The target was an archaeal acylphosphatase: MKRVHIFISGIVQGVFFRSNIKEKANKLNLKGFVKNLPNGKVEAIFEGKEENINEILKFCKKGPSGANIKDVEIKEGKVNNEFNSFEVRY

The starting design was a minibinder of 63 residues: QYPKFKYFGQDYYLKDLSKDKDGNYILTLLAKKGNKYYKIKVYLSKEEFKGYKDYVEKLLKLQ

Computed backbone of the complex, before any changes:
């Protein structure tokens, strides 16, 4: 089990990033959230099996077809089981 | 010119290893997207960095 906290910068809001992340995270049994930040970044936390985090990060690296990623920050951390589902937060 | 670095099953280039003022380790990776690159900064505590230390140090010593 792994936990990653990420911030994605660039043209990343208004391009279906959150809905695609939620759909994939649910299929991958990941817990956490995804959120658009007021500063224009996309924020997400993923908790789950490392192999499934590999897959969601592969998607985040590419982004959906309308996105233009300029940089990413990733903070690794301990799993703390704080999430029961994967949610879009506002 | 930068050594290849595998991170969560994906290939990147390892550009730099640094520390912030609180003692956290920062790996600066380059991700290729088409003909361009963007930066990924990975923040690791001292404890989390232990799992990467030998790998990262070996790559940087070969530079």
């Amino acid at each position: 089990m792994k936990r990653v906290h990420i911030f994605i910068s660039g043209i990343v809001q208004g391009v279906f990033f959150r809905s695609n992340i939620k759909e994939k995270a649910n299929k991958l049994n990941l817990k956490g959230f995804v959120k658009n930040l007021p500063n224009g970044k996309v924020e997400a936390i993923f908790e789950g099996k490392e192999e499934n985090i590999n897959e969601i990060l592969k998607f985040c690296k590419k982004g959906p077809s309308g996105a233009n990623i300029k940089d990413v920050e990733i903070k690794e951390g301990k799993v703390n089981n704080e999430f029961n589902s994967f949610e879009v937060r506002y | 010119q930068y050594p290849k670095f595998k991170y969560f099953g994906q290939d990147y280039y390892l550009k730099d290893l640094s520390k912030d003022k609180d003692g956290n380790y920062i790996l600066t990776l380059l991700a290729k997207k088409g003909n361009k690159y963007y930066k990924i900064k990975v923040y690791l505590s001292k404890e989390e960095f232990k799992g990467y230390k030998d790998y990262v140090e070996k790559l940087l010593k070969l530079q």

All structures, and all verdicts on whether an edit helped binding, hurt it or left it alone, were computed rather than measured.

The site comprised a target strand running from K70 to E76, a helix carrying E50, I53, N54, L57, K58 and K61, and nearby K2 and V4. The binder's fourth strand paired with the target strand through backbone hydrogen bonds from K39, K41 and Y43. Binder F8 reached from a loop toward the target helix, while binder Y7, L44, E48 and Y52 gathered around target E76. Each mutant was built on and compared with the best design so far, called the reference.

The first mutant, F8K with G9V and L44F, was a much poorer predicted binder than the start. Binder F8 had rested against target V4, I53, L57 and their polar neighbors, G9 had grazed target N54, and L44 had leaned on target E76. The mutant could not be placed reliably. A charge on that hydrophobic patch, or a valine straining the loop, could have been responsible.

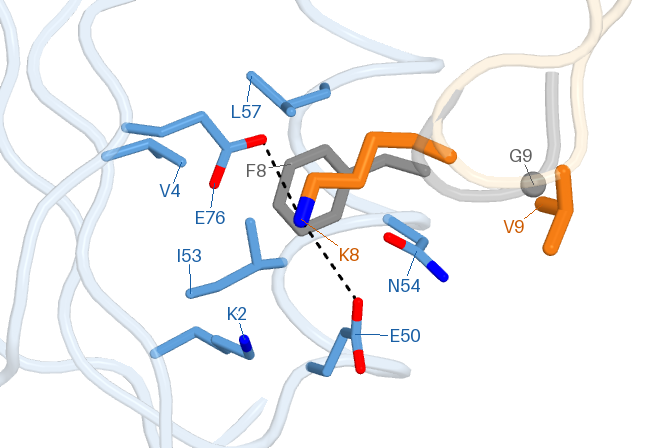
F8K and G9V are shown near target V4, I53, N54 and L57, with old side chains gray, new ones orange and target residues blue. Each close-up shows one of several predicted models, with close polar atoms joined by dashes; some don't hold up in repeat predictions, and the text doesn't count them.

Combining F8Y, D11F and I40P was computed to be highly unfavorable. In the reference, binder D11 made a backbone hydrogen bond with target K61, and I40 covered target V72 and I74. No dependable complex emerged. Proline lacks an amide hydrogen and fits sheets poorly, so it may have distorted the pairing strand.

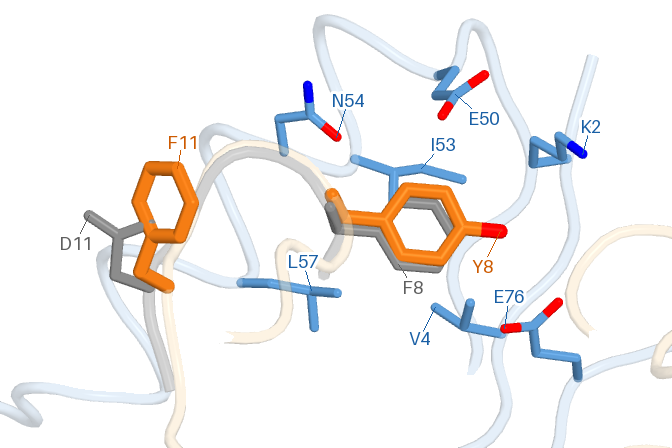
F8Y and D11F are overlaid on the reference pose, with target V4, I53, L57 and E76.

The mutant carrying F8L, Q10I and L44I underperformed badly in silico. Binder Q10, on the second strand, had lain against target K58, and the new contacts were too uncertain to read. Positions 8 and 44 stayed hydrophobic, so side-chain shape may have mattered there, although losing the polar glutamine could also have contributed.

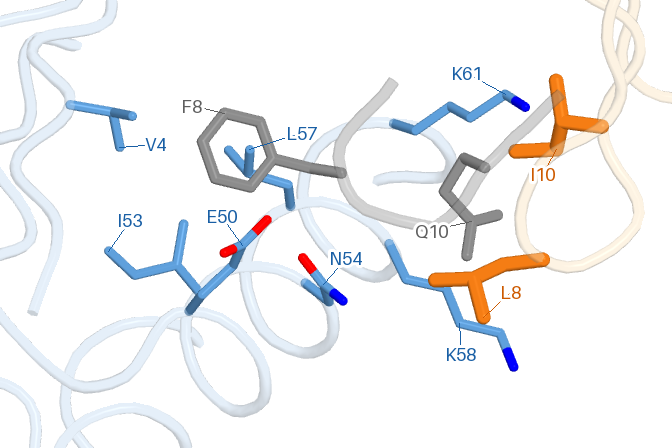
F8L and Q10I are superimposed on the reference pose beside target N54, L57, K58 and K61.

K33Q with K41R gave a better predicted binder, which became the reference. Binder R41 kept the backbone hydrogen bonds to target V72 and I74, formed salt bridges with D71 and E73, and lay along E73. On the third strand, Q33 lost the lysine's hydrogen bond to the backbone of target K62 and only skimmed that region. Alternate residues of a strand point the same way, so D71 and E73 offered an acidic pair suited to arginine's broad guanidinium group. This probably explained the gain, though neither edit was tested alone.

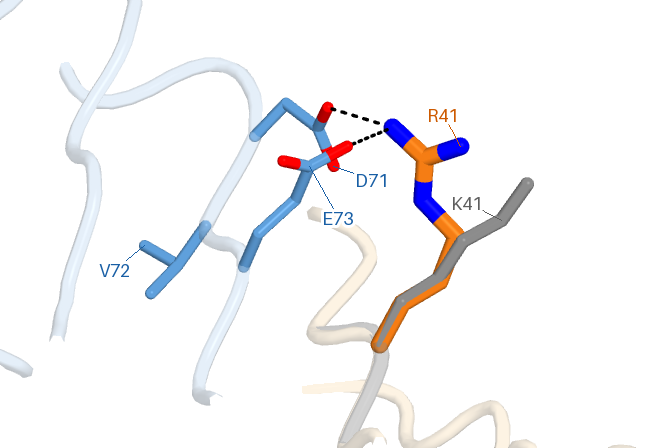
K41R is shown with target D71, V72 and E73.

A31P and I40V together made a far poorer predicted binder. Binder V40 still touched target V72 and I74, but P31 gave up the alanine's contact with target K61. Hydrogen bonds from binder D11 to K61 and from E48 to target G77 also disappeared, while Q10 gained one to K61. Since valine preserved its contacts, a proline disturbing the third strand was the likelier cause.

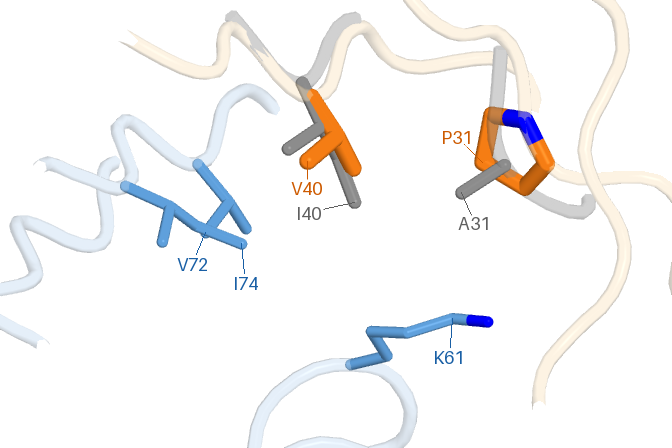
I40V and A31P appear with target K61, V72 and I74.

The pair F8L and V42F underperformed the reference in silico. Binder L8 only brushed the surface on which the phenylalanine ring had sat. F42 made fuller contact with target I74 and E76 than valine had, but binder Y52 lost its hold on E76. New hydrogen bonds from binder Q33 and Y43 apparently did not compensate for the loosening at positions 8 and 52.

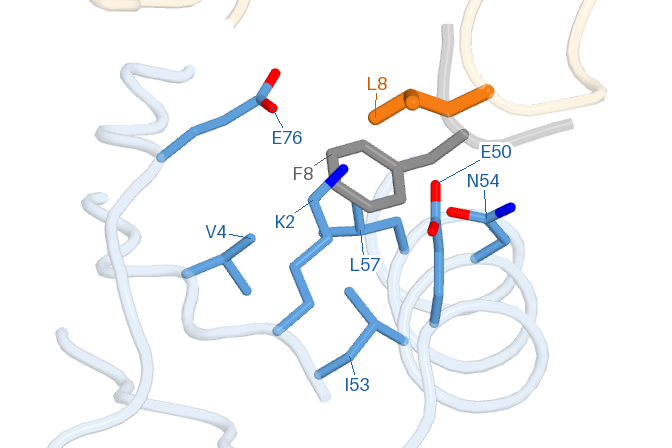
F8L is shown among target K2, V4, I53, N54, L57 and E76.

Y12R, A31V and Y43L were jointly computed to be very unfavorable. Binder Y12 and A31 had both touched target K61, and Y43 had lain across target E73 and K75. The mutant's position was unresolved. Arginine may have repelled K61, and leucine may have covered the long target side chains less well than a flat ring.

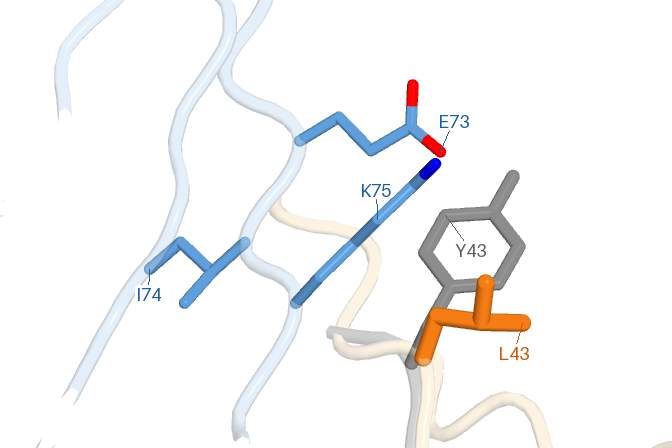
Y43L is drawn with target E73, I74 and K75.

With Y38V, I40N and Y52K, the design became a much poorer predicted binder. Binder Y38 had hydrogen-bonded to the backbone of target K61 and nestled against I69, K70 and V72, while Y52 had hydrogen-bonded to target E76. No credible arrangement was found. Removing both rings and putting a polar amide against target V72 and I74 plausibly cost too much hydrophobic contact.

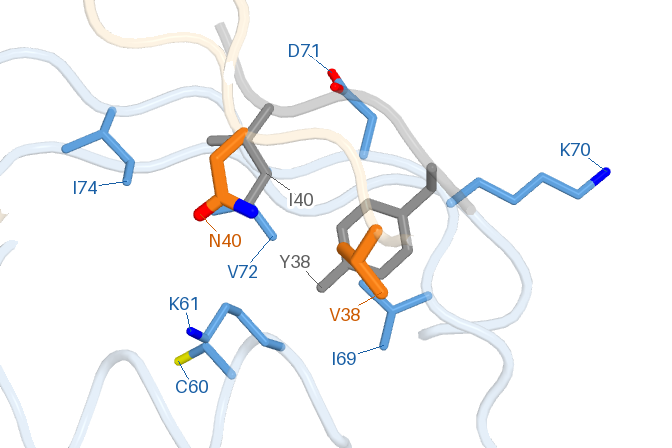
Y38V and I40N appear beside target K61, I69, K70, V72 and I74.

F8K, paired with the reversion R41K, underperformed heavily in silico. Binder K8 formed a salt bridge with target E50 and still touched N54, but left V4, I53 and L57. K41 retained the backbone pairing without the bridges to target D71 and E73. The new ion pair seemed a poor exchange for those losses, whose separate costs could not be told apart.

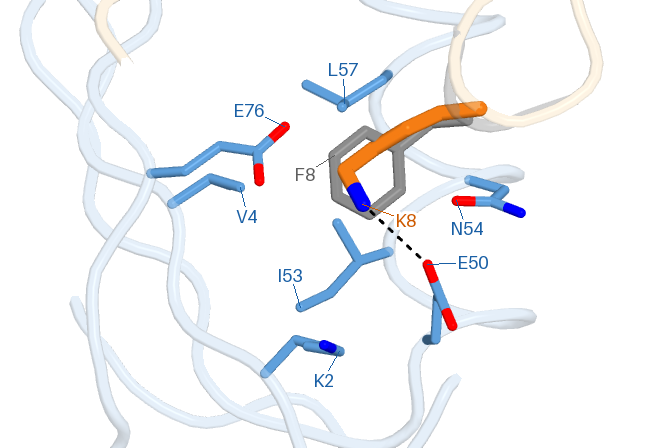
F8K is shown with target V4, E50, I53, N54 and L57.

The computed effect of F8R with Q10Y was also strongly unfavorable. The reference contacts, binder F8 on the hydrophobic patch and Q10 on target K58, gave way to no trustworthy binding geometry. Like lysine, arginine at position 8 brought a charge to a partly nonpolar surface, and the bulkier residue at position 10 may have added to the difficulty.

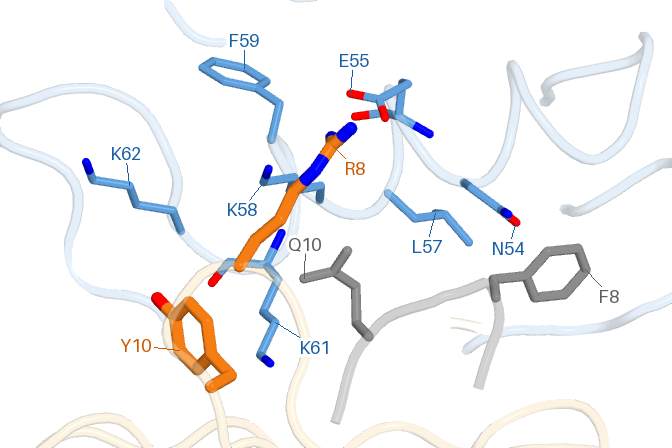
F8R and Q10Y are laid onto the reference pose near target N54, L57, K58 and K61.

A mutant bearing F8L, D11N and I40Y was a far poorer predicted binder. The edits affected the residues facing the hydrophobic patch, target K61 and the target strand, respectively, and the resulting interface could not be defined. Tyrosine may have been too large for the space over target V72 and I74, compounding the loss of the ring at binder position 8.

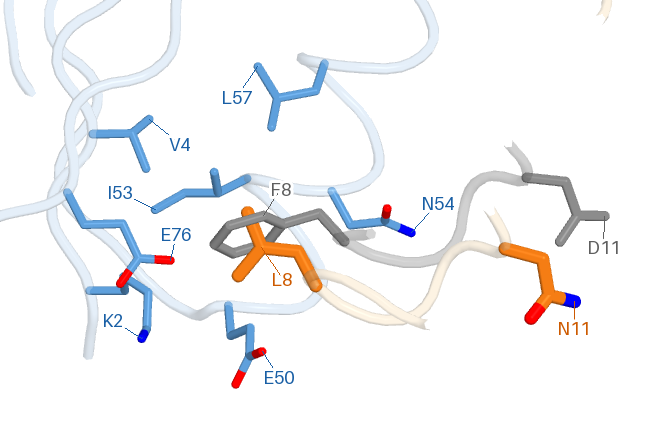
F8L and D11N are drawn with target V4, I53, N54 and L57.

Y12A, Q33E and E48Y underperformed by a wide margin in silico. Binder A12 no longer reached target K61, D11 lost its backbone hydrogen bond there, and E33 made only glancing contact with target K61 and K62. In the binder helix, Y48 settled against target G77 and K78, replacing the glutamate's contact with E76 and hydrogen bond to G77. Binder Q10 and Y38 gained contacts with K61, which apparently did not offset the losses.

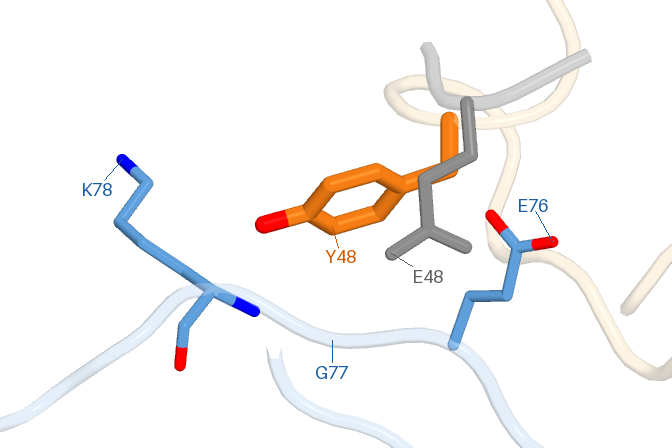
E48Y is shown beside target E76, G77 and K78.

The double edit E48A and Y52N was computed to be highly unfavorable. Both binder residues had touched target E76, with Y52 hydrogen-bonding to it, and neither shorter replacement kept a stable target contact. Binder Q33 and Y43 picked up hydrogen bonds elsewhere. The result suggested that the binder helix needed side chains long enough to reach this end of the target strand.

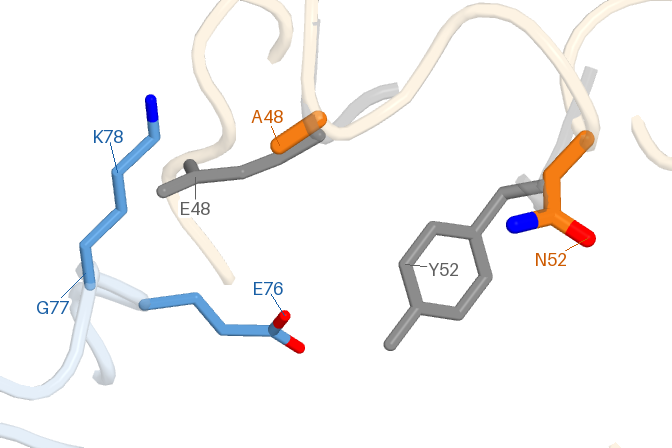
E48A and Y52N appear with target E76, G77 and K78.

Q10N, I40V and Q63I together outperformed the reference in silico and were carried forward. Binder N10 stayed against target K58 and added a hydrogen bond to the backbone of N54. V40 preserved the contacts with target V72 and I74, binder Y7 gained one with I74, and the terminal I63, like the glutamine before it, had no lasting target contact. The shorter amide at position 10 may have fitted the target helix better, although its contribution was not isolated. Binder E48 lost its hydrogen bond to target G77, which therefore appeared dispensable.

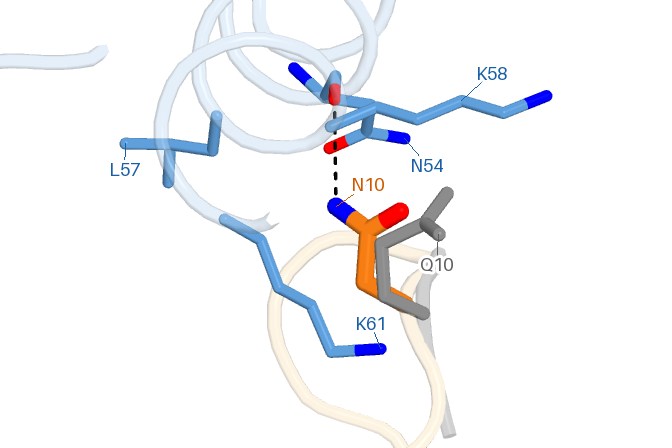
Q10N is shown with target N54, L57, K58 and K61.

Against this new reference, Y43R with L44V and E48M was a much poorer predicted binder. Binder Y43 had spanned target E73 and K75, while L44 and E48 had touched E76. The mutant had no reliable placement, so its contacts offered no explanation. As with Y43L, losing the ring on the pairing strand was one possible cause.

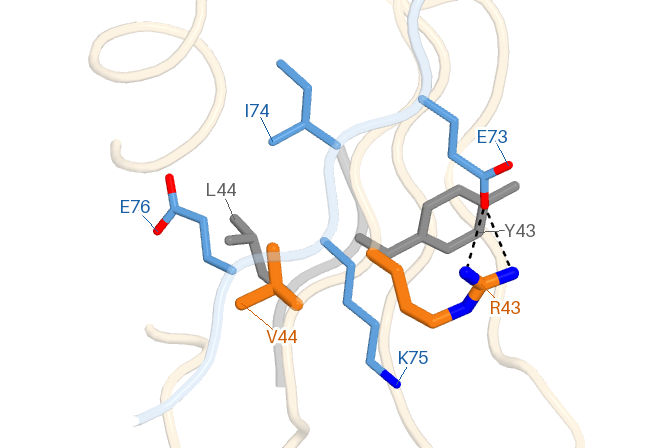
Y43R and L44V are drawn with target E73, I74, K75 and E76.

K39N, V42I and Y52R left predicted binding essentially unchanged, and the reference was retained. Binder N39 kept the hydrogen bond to target V72, as expected for a contact between backbones. I42 sat more fully on target I74, and R52 replaced the tyrosine's contacts with a salt bridge to E76. These gains may have been cancelled as binder E48 came close to the like-charged E76 and F8 lost touch with it.

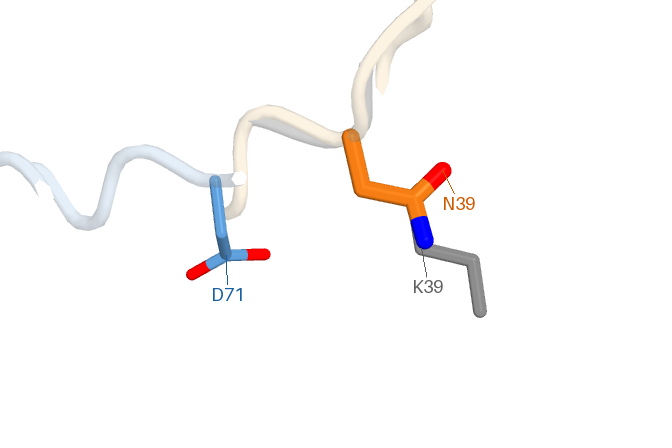
K39N is shown near target D71.

Y38W with K39N underperformed in silico. Binder W38 lay against target K61, I69, K70 and D71, but lacked the tyrosine's hydrogen bond to the K61 backbone and its contact with V72. Binder A31 also lost contact with K61. Because N39 again preserved the strand pairing and had appeared in a neutral mutant, the larger ring without a hydroxyl was the more probable cause.

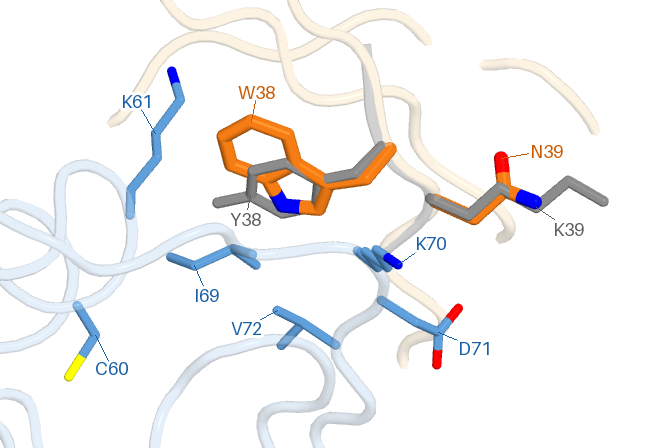
Y38W and K39N appear with target K61, I69, K70, D71 and V72.

The best design overall carried Q10N, K33Q, I40V, K41R and Q63I, and was a far better predicted binder than the start: QYPKFKYFGNDYYLKDLSKDKDGNYILTLLAKQGNKYYKVRVYLSKEEFKGYKDYVEKLLKLI

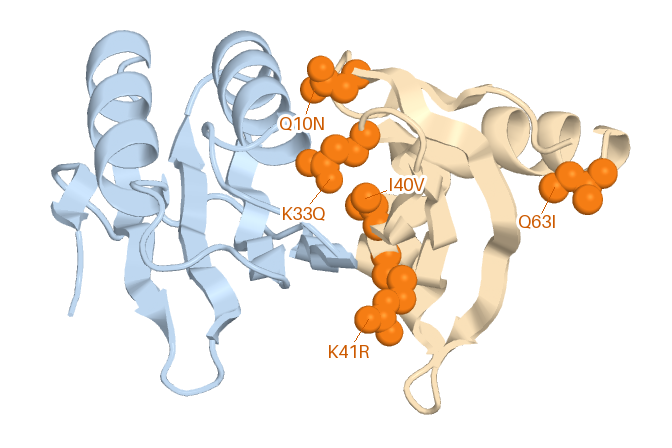
The whole final complex is shown with the target pale blue, the binder pale orange and the side chains that differ from the start as orange spheres.

For this target, the predictions favored a binder strand paired with target V72, I74 and E76 through the backbone of positions 39, 41 and 43. Side-chain preferences were inferred from edits made in groups. Along that strand they were tyrosine at 38 to reach the target K61 backbone, valine or isoleucine at 40 over V72 and I74, arginine at 41 for D71 and E73, and tyrosine at 43 across E73 and K75.

Toward the target helix, the predictions favored binder F8 on the patch formed by V4, I53 and L57, a short amide at position 10 near N54, and binder Y12 and A31 against K61. Target E76 was best accompanied by a long hydrogen-bond donor at binder position 52, either tyrosine or arginine. The changes to avoid were prolines in the binder strands, charged or smaller residues at position 8, polar or bulky ones at 40, and truncations that withdrew contact from target K61 or E76.